Binder substitutions along a strand of 7,8-dihydroneopterin aldolase

The starting design is a 72-residue minibinder that lays its third strand alongside a strand of its target, 7,8-dihydroneopterin aldolase from the Bacteroidota/Chlorobiota group. All structures and binding changes here are computational predictions, not measurements.

Target sequence: MKRQSSLARISVANAEYFAFHGVREEERSLGGRYQVDVDVWFDPVKVSVSDDLSDTVNYEDLLFIVNEYMNGESCELIETLASDIASGILDRMPIVRHVTIRVRKLSVPIQQVLDHVETEITLVREA

Starting binder: SEHRKKLEEEGELVYDEDGNIKGFILDATLPLEDKDGNKFTIEIRLVVPVKTEEQAEEVVDQALAVAERIES

Predicted structure:
Amino acid sequence: MKRQSSLARISVANAEYFAFHGVREEERSLGGRYQVDVDVWFDPVKVSVSDDLSDTVNYEDLLFIVNEYMNGESCELIETLASDIASGILDRMPIVRHVTIRVRKLSVPIQQVLDHVETEITLVREA
Amino acid sequence: SEHRKKLEEEGELVYDEDGNIKGFILDATLPLEDKDGNKFTIEIRLVVPVKTEEQAEEVVDQALAVAERIES
Repeated sequence: MKRQSSLARISVANAEYFAFHGVREEERSLGGRYQVDVDVWFDPVKVSVSDDLSDTVNYEDLLFIVNEYMNGESCELIETLASDIASGILDRMPIVRHVTIRVRKLSVPIQQVLDHVETEITLVREA
Repeated sequence: SEHRKKLEEEGELVYDEDGNIKGFILDATLPLEDKDGNKFTIEIRLVVPVKTEEQAEEVVDQALAVAERIES
């Protein structure tokens, strides 16, 4: 019987950053607290038979990419930041089939029912 | 555009107990194709505090820009 593959998943949850992003100039100059979640899916069979080191997937490589974007050039739109991270992972890790990035901005006023901003971008390679 | 129409359909205003707008939730899935012909699916989920319908439309504009950036 042919092996029925399902995608393997590696997750990073609640990576925390103090970073300088946002639509408002104050947010970009004063900074804010963020949490980032990353989920990636890949075919584990391709990893096990690949001679190419770029086909490896691990937690440290994911964090390295996320860190570059979060600590890099300031973005006005948090959704652009999330989508750029997702695209960057797909570009740099060809074995990854699906990526989900969630970015939460913390340190908003607690008096509101909607007291945080959350952006979730899922990007999927199609045939 | 088809992307804008879909984004507008998938957005939902959130109201407080007094009936005032307090937020906007967008949960949309779009098929994308970049200039090289590569095909993607993007799922965009945003939870944003807003006080007016005009601010919610700005969120839709921002989501559309994300899709257009990938396609460019």

Binder residues Lys39, Thr41, Glu43, Arg45 and Val47 form backbone hydrogen bonds with target residues Glu126, Val124, Thr122, Glu120 and Glu118, respectively. Side chains alternate sides along a strand, so the intervening binder residues Phe40, Ile42, Ile44 and Leu46 share a face, which meets the target's Leu90, Leu123, Ile121 and Thr119. The binder's second helix adds contacts through Gln62, Val66, Arg69 and Ile70. Each step makes one substitution in the incumbent, the best binder so far, and is judged against it.

Step 1, Thr41Phe, is strongly disfavored by the calculation. Besides pairing through its backbone, this strand threonine hydrogen bonds to target Glu126. A phenyl ring is bulkier and has no hydroxyl, either of which could matter, but the variant has no reliable pose in which to check.

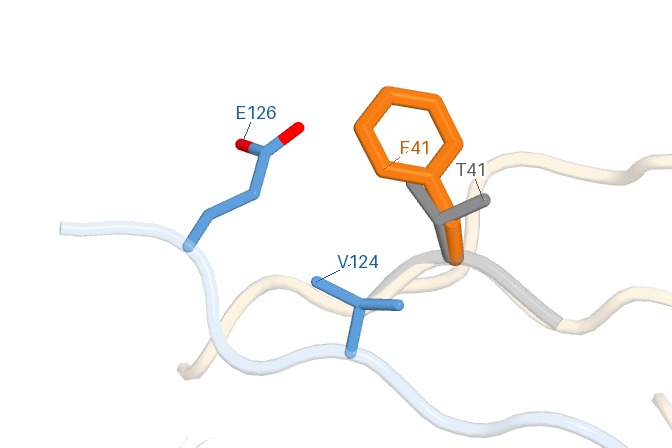
Thr41Phe near target Val124 and Glu126, with the old side chain gray, the new one orange and target residues blue. Throughout, dashed lines are the polar contacts of just the one model drawn; the discussion ignores those that don't recur across predictions.

In step 2, the calculation heavily disfavors Leu46Trp. The leucine rests against target Thr119, whereas the tryptophan variant cannot be placed with confidence. Both residues are hydrophobic, so the likely problem is the size and shape of the rigid indole.

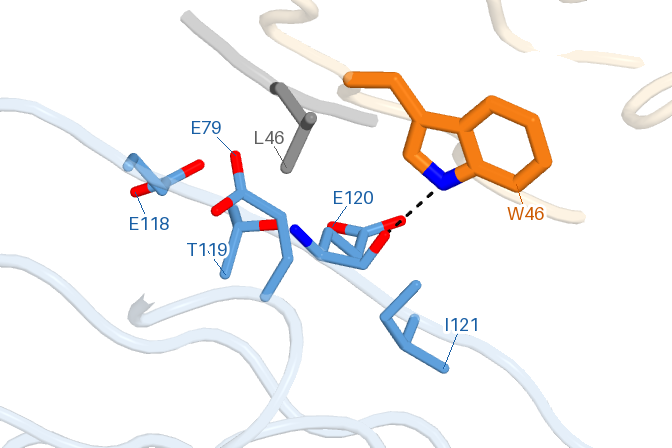
Leu46Trp among target Glu79, Glu118, Thr119, Glu120 and Ile121.

Step 3, Arg45Phe, is about neutral, and arginine stays. Phenylalanine gives up the salt bridge to target Glu120 but still lies against that residue and pairs with its backbone. This suggests that the charge pair adds little, or that the ring's packing makes up for it.

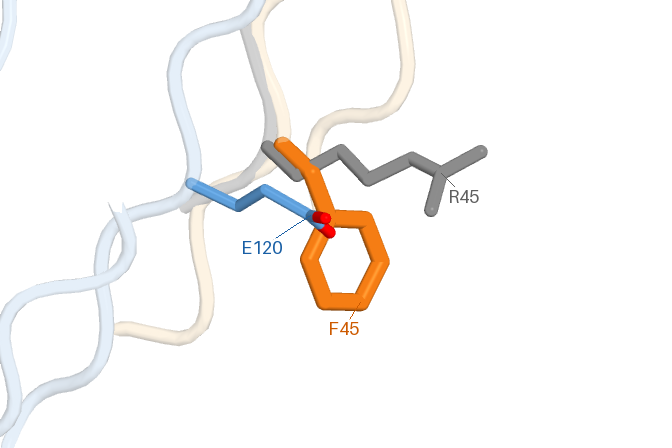
Arg45Phe beside target Glu120.

Ile42Arg, in step 4, is disfavored by a wide margin. Isoleucine sits against the target's Ile121 and Leu123, and with arginine no dependable complex emerges. Burying a long, charged side chain on this nonpolar patch would probably cost its interactions with water and offer little in return.

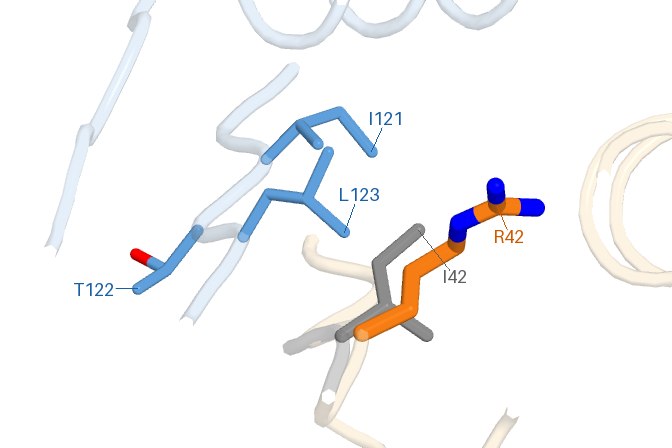
Ile42Arg overlaid on the earlier design's pose, with target Ile121, Thr122 and Leu123.

At step 5, Lys39Arg makes little difference and is not kept. Either residue bonds to target Glu126 through the backbone, which may explain the tolerance. Farther along the strand, the backbone bond from binder Val47 to target Glu118 drops out without evident cost.

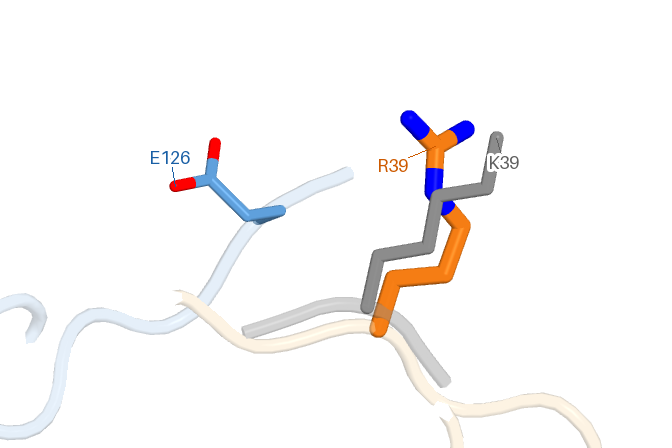
Lys39Arg next to target Glu126.

Step 6 puts Ile70Tyr in the second helix, and the calculation strongly disfavors it. Isoleucine meets target Leu123, which the binder's strand also covers. The variant's placement is uncertain, but a large ring with a polar tip plausibly fits poorly where helix and strand converge.

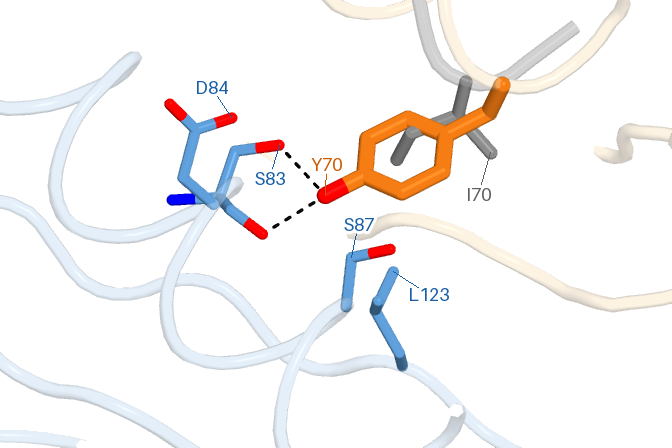
Ile70Tyr with target Ser83, Asp84, Ser87 and Leu123.

Step 7, Phe40Trp, is favored by the calculation and gives a new incumbent. Phenylalanine, near the beginning of the pairing strand, contacts target Leu90 and Leu123. Tryptophan keeps these and extends to Val124 and Arg125, so the gain probably comes from its broader ring covering more target surface.

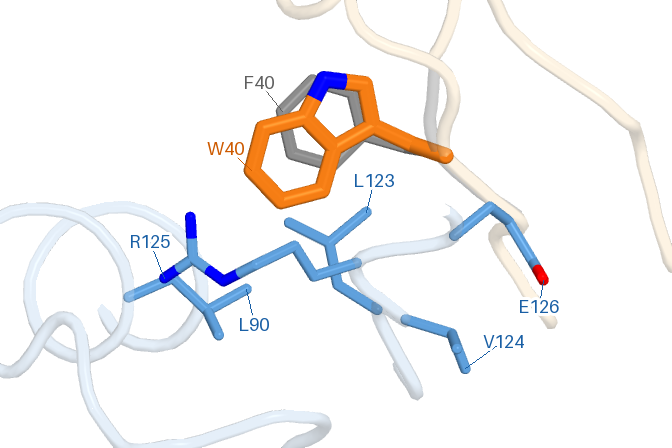
Phe40Trp with target Leu90, Leu123, Val124, Arg125 and Glu126.

In step 8, Gln62Ile is heavily disfavored. This helix glutamine leans on Leu77 in a target loop, which might seem to invite a hydrophobic replacement, yet the isoleucine variant has no trustworthy pose. The contacts do not explain why, though branching close to the backbone may be awkward here.

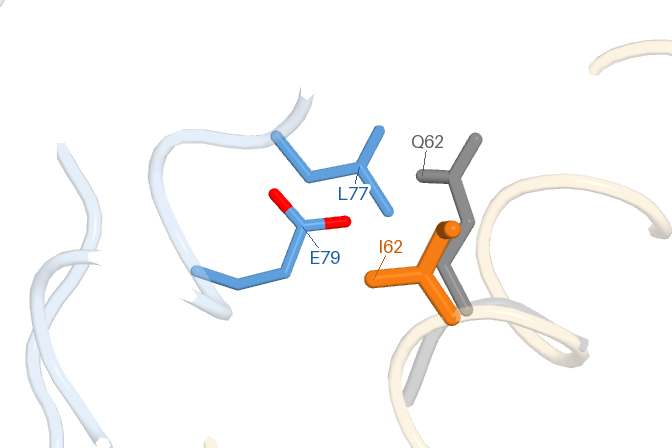
Gln62Ile overlaid on the earlier design's pose, with target Leu77 and Glu79.

The calculation is essentially indifferent to Lys22Val in step 9, so lysine remains. From the binder's second strand, it touches target Leu114 in the incumbent, while the shorter valine makes no lasting contact. Binder Val47 also loses its backbone bond to target Glu118. The lysine's contact appears to be peripheral.

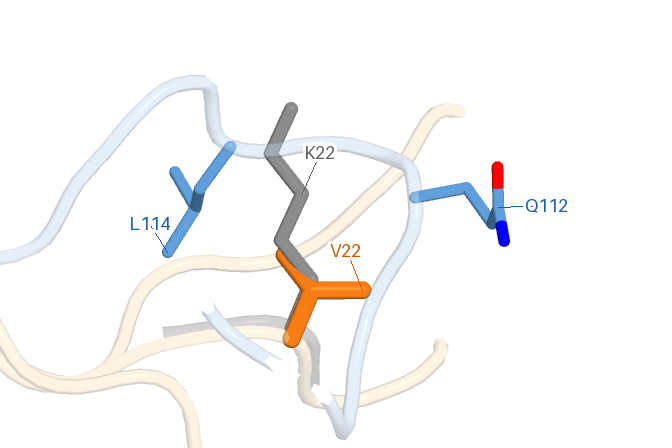
Lys22Val near target Gln112 and Leu114.

Step 10, Ile42Tyr, is strongly disfavored. Isoleucine's fit against target Ile121 and Leu123 gives way to an unreliable prediction of the complex. Tyrosine is uncharged, so charge alone cannot account for this position's sensitivity. Like arginine, it is probably too large or too polar.

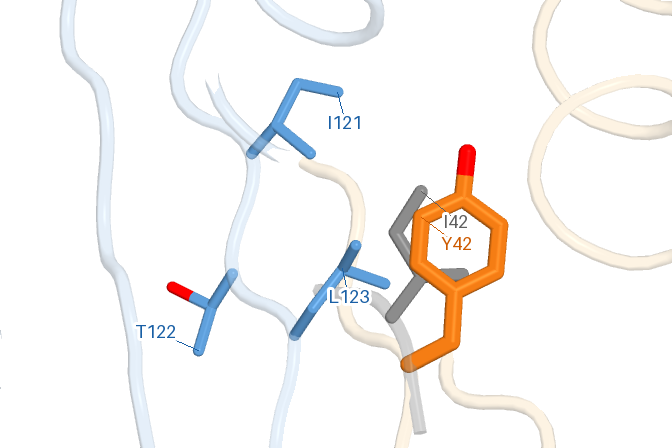
Ile42Tyr beside target Ile121, Thr122 and Leu123.

Step 11, Val48Arg, is strongly favored and joins Trp40 in the incumbent. Valine has no persistent contact with the target. From the same strand position, arginine forms a salt bridge with target Glu79, lies against Val117, and hydrogen bonds to Thr119 and the backbone of Glu118. Its length and its positively charged, hydrogen-donating tip seem to suit a polar site that valine cannot reach.

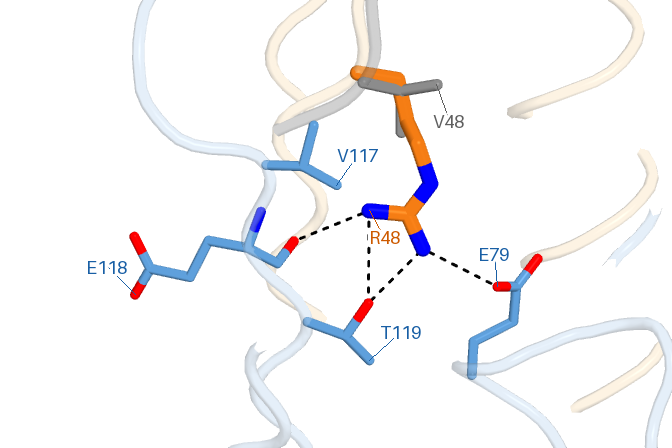
Val48Arg with target Glu79, Val117, Glu118 and Thr119.

Ile42Leu, in step 12, comes out about level and is not adopted. Leucine only grazes target Ile121, Thr122 and Leu123, but binder Thr41 gains packing against target Val124 and Glu126, as does binder Glu43 against target Thr122. These shifts may offset each other. Together with arginine and tyrosine, leucine points to a preference for a medium-sized aliphatic side chain.

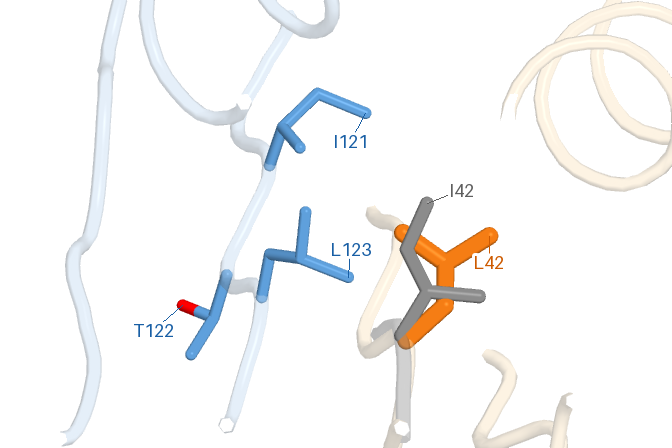
Ile42Leu beside target Ile121, Thr122 and Leu123.

At step 13, the calculation favors Glu43His, which is carried forward with Trp40 and Arg48. Histidine makes the same backbone bond to target Thr122 as glutamate. Elsewhere, binder Val47 and Pro49 gain contact with target His116 and Asp115, respectively, while binder Arg48 loses its packing against target Val117. The local contacts do not explain the gain, although removing a negative charge near target Glu120 may help.

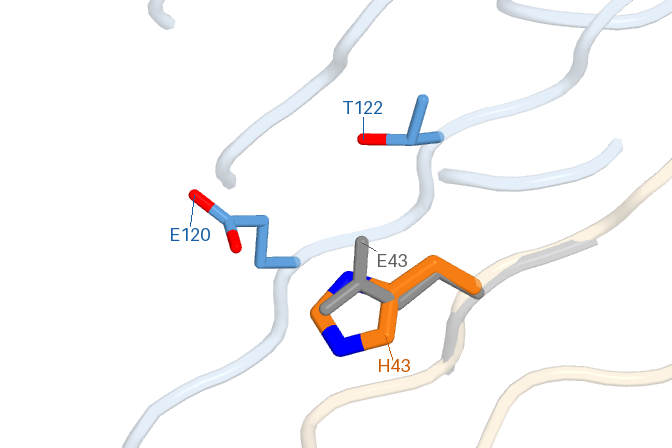
Glu43His near target Glu120 and Thr122.

Step 14, Val47Arg, is disfavored by a large margin. Valine fits against target His116 and Glu118 and pairs with the latter's backbone, whereas arginine merely brushes Val117 and Glu118. Binder Arg45 loses the salt bridge it makes to target Glu118 in the incumbent, and binder Pro49 leaves target Asp115. Despite the nearby acidic residues, arginine seems to unsettle this end of the strand.

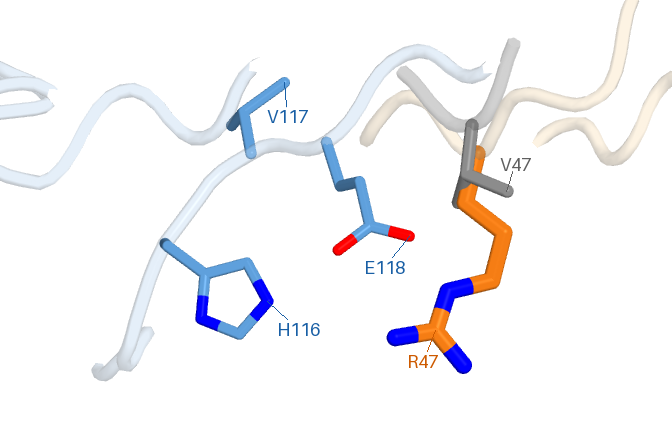
Val47Arg with target His116, Val117 and Glu118.

In step 15, the calculation heavily disfavors Arg48Ser. Serine hydrogen bonds to target His116 in place of arginine's links to Glu79, Glu118 and Thr119. Neighboring contacts rearrange too, with binder Leu46 shifting from target Glu79 to His116. Polarity alone appears insufficient: like valine, serine lacks arginine's reach and charge.

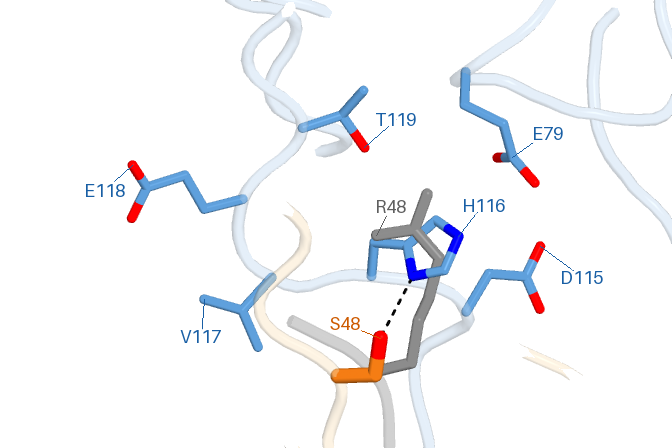
Arg48Ser with target Glu79 and Asp115 through Thr119.

Step 16, Trp40Ser, is strongly disfavored by the calculation. The indole's packing across target Leu90, Leu123, Val124 and Arg125 shrinks to glancing contact with Val124 and Glu126. Binder Leu46 also loses target Glu79 and Thr119, and binder Arg45 switches its salt bridge from target Glu118 to Glu120. The large ring may therefore help seat the whole strand.

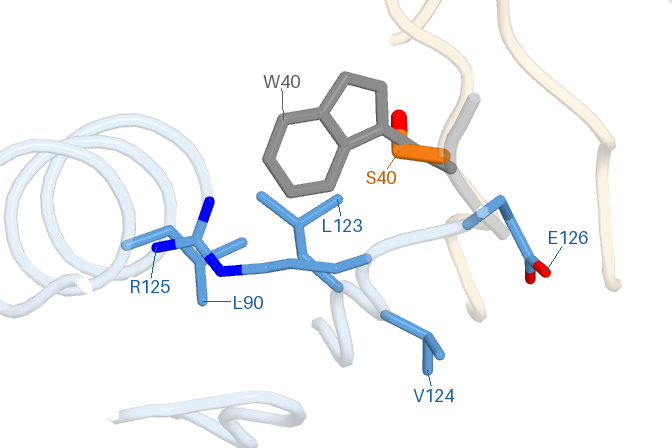
Trp40Ser with target Leu90, Leu123, Val124, Arg125 and Glu126.

The best design of the series combines Phe40Trp, Glu43His and Val48Arg. The calculation strongly favors it over the start and predicts its interface with confidence.

Final binder: SEHRKKLEEEGELVYDEDGNIKGFILDATLPLEDKDGNKWTIHIRLVRPVKTEEQAEEVVDQALAVAERIES

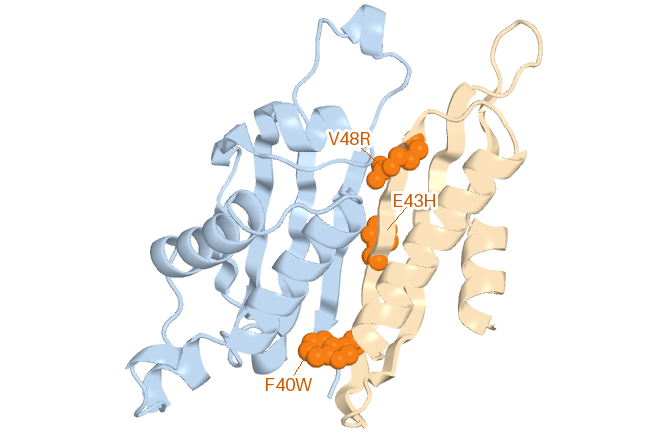
The final complex, with the target pale blue, the binder pale orange and side chains that differ from the start as orange spheres.

Against this target, the predictions favor a binder strand paired along target Glu118 to Glu126, with a large aromatic at binder position 40, tryptophan being the best tried, and arginine at 48 reaching target Glu79. Between them, they favor isoleucine or leucine at 42 over the target's Ile121 and Leu123, histidine over glutamate at 43, and keeping the binder's Thr41, Leu46 and Val47. In the supporting helix, they favor keeping Gln62 and Ile70. Several of these preferences rest on a single alternative, as does the apparent tolerance at binder positions 22, 39 and 45. The predictions argue against shrinking 40 or 48 to serine, placing bulky rings at 41, 42, 46 or 70, putting arginine at 42 or 47, and using isoleucine at 62.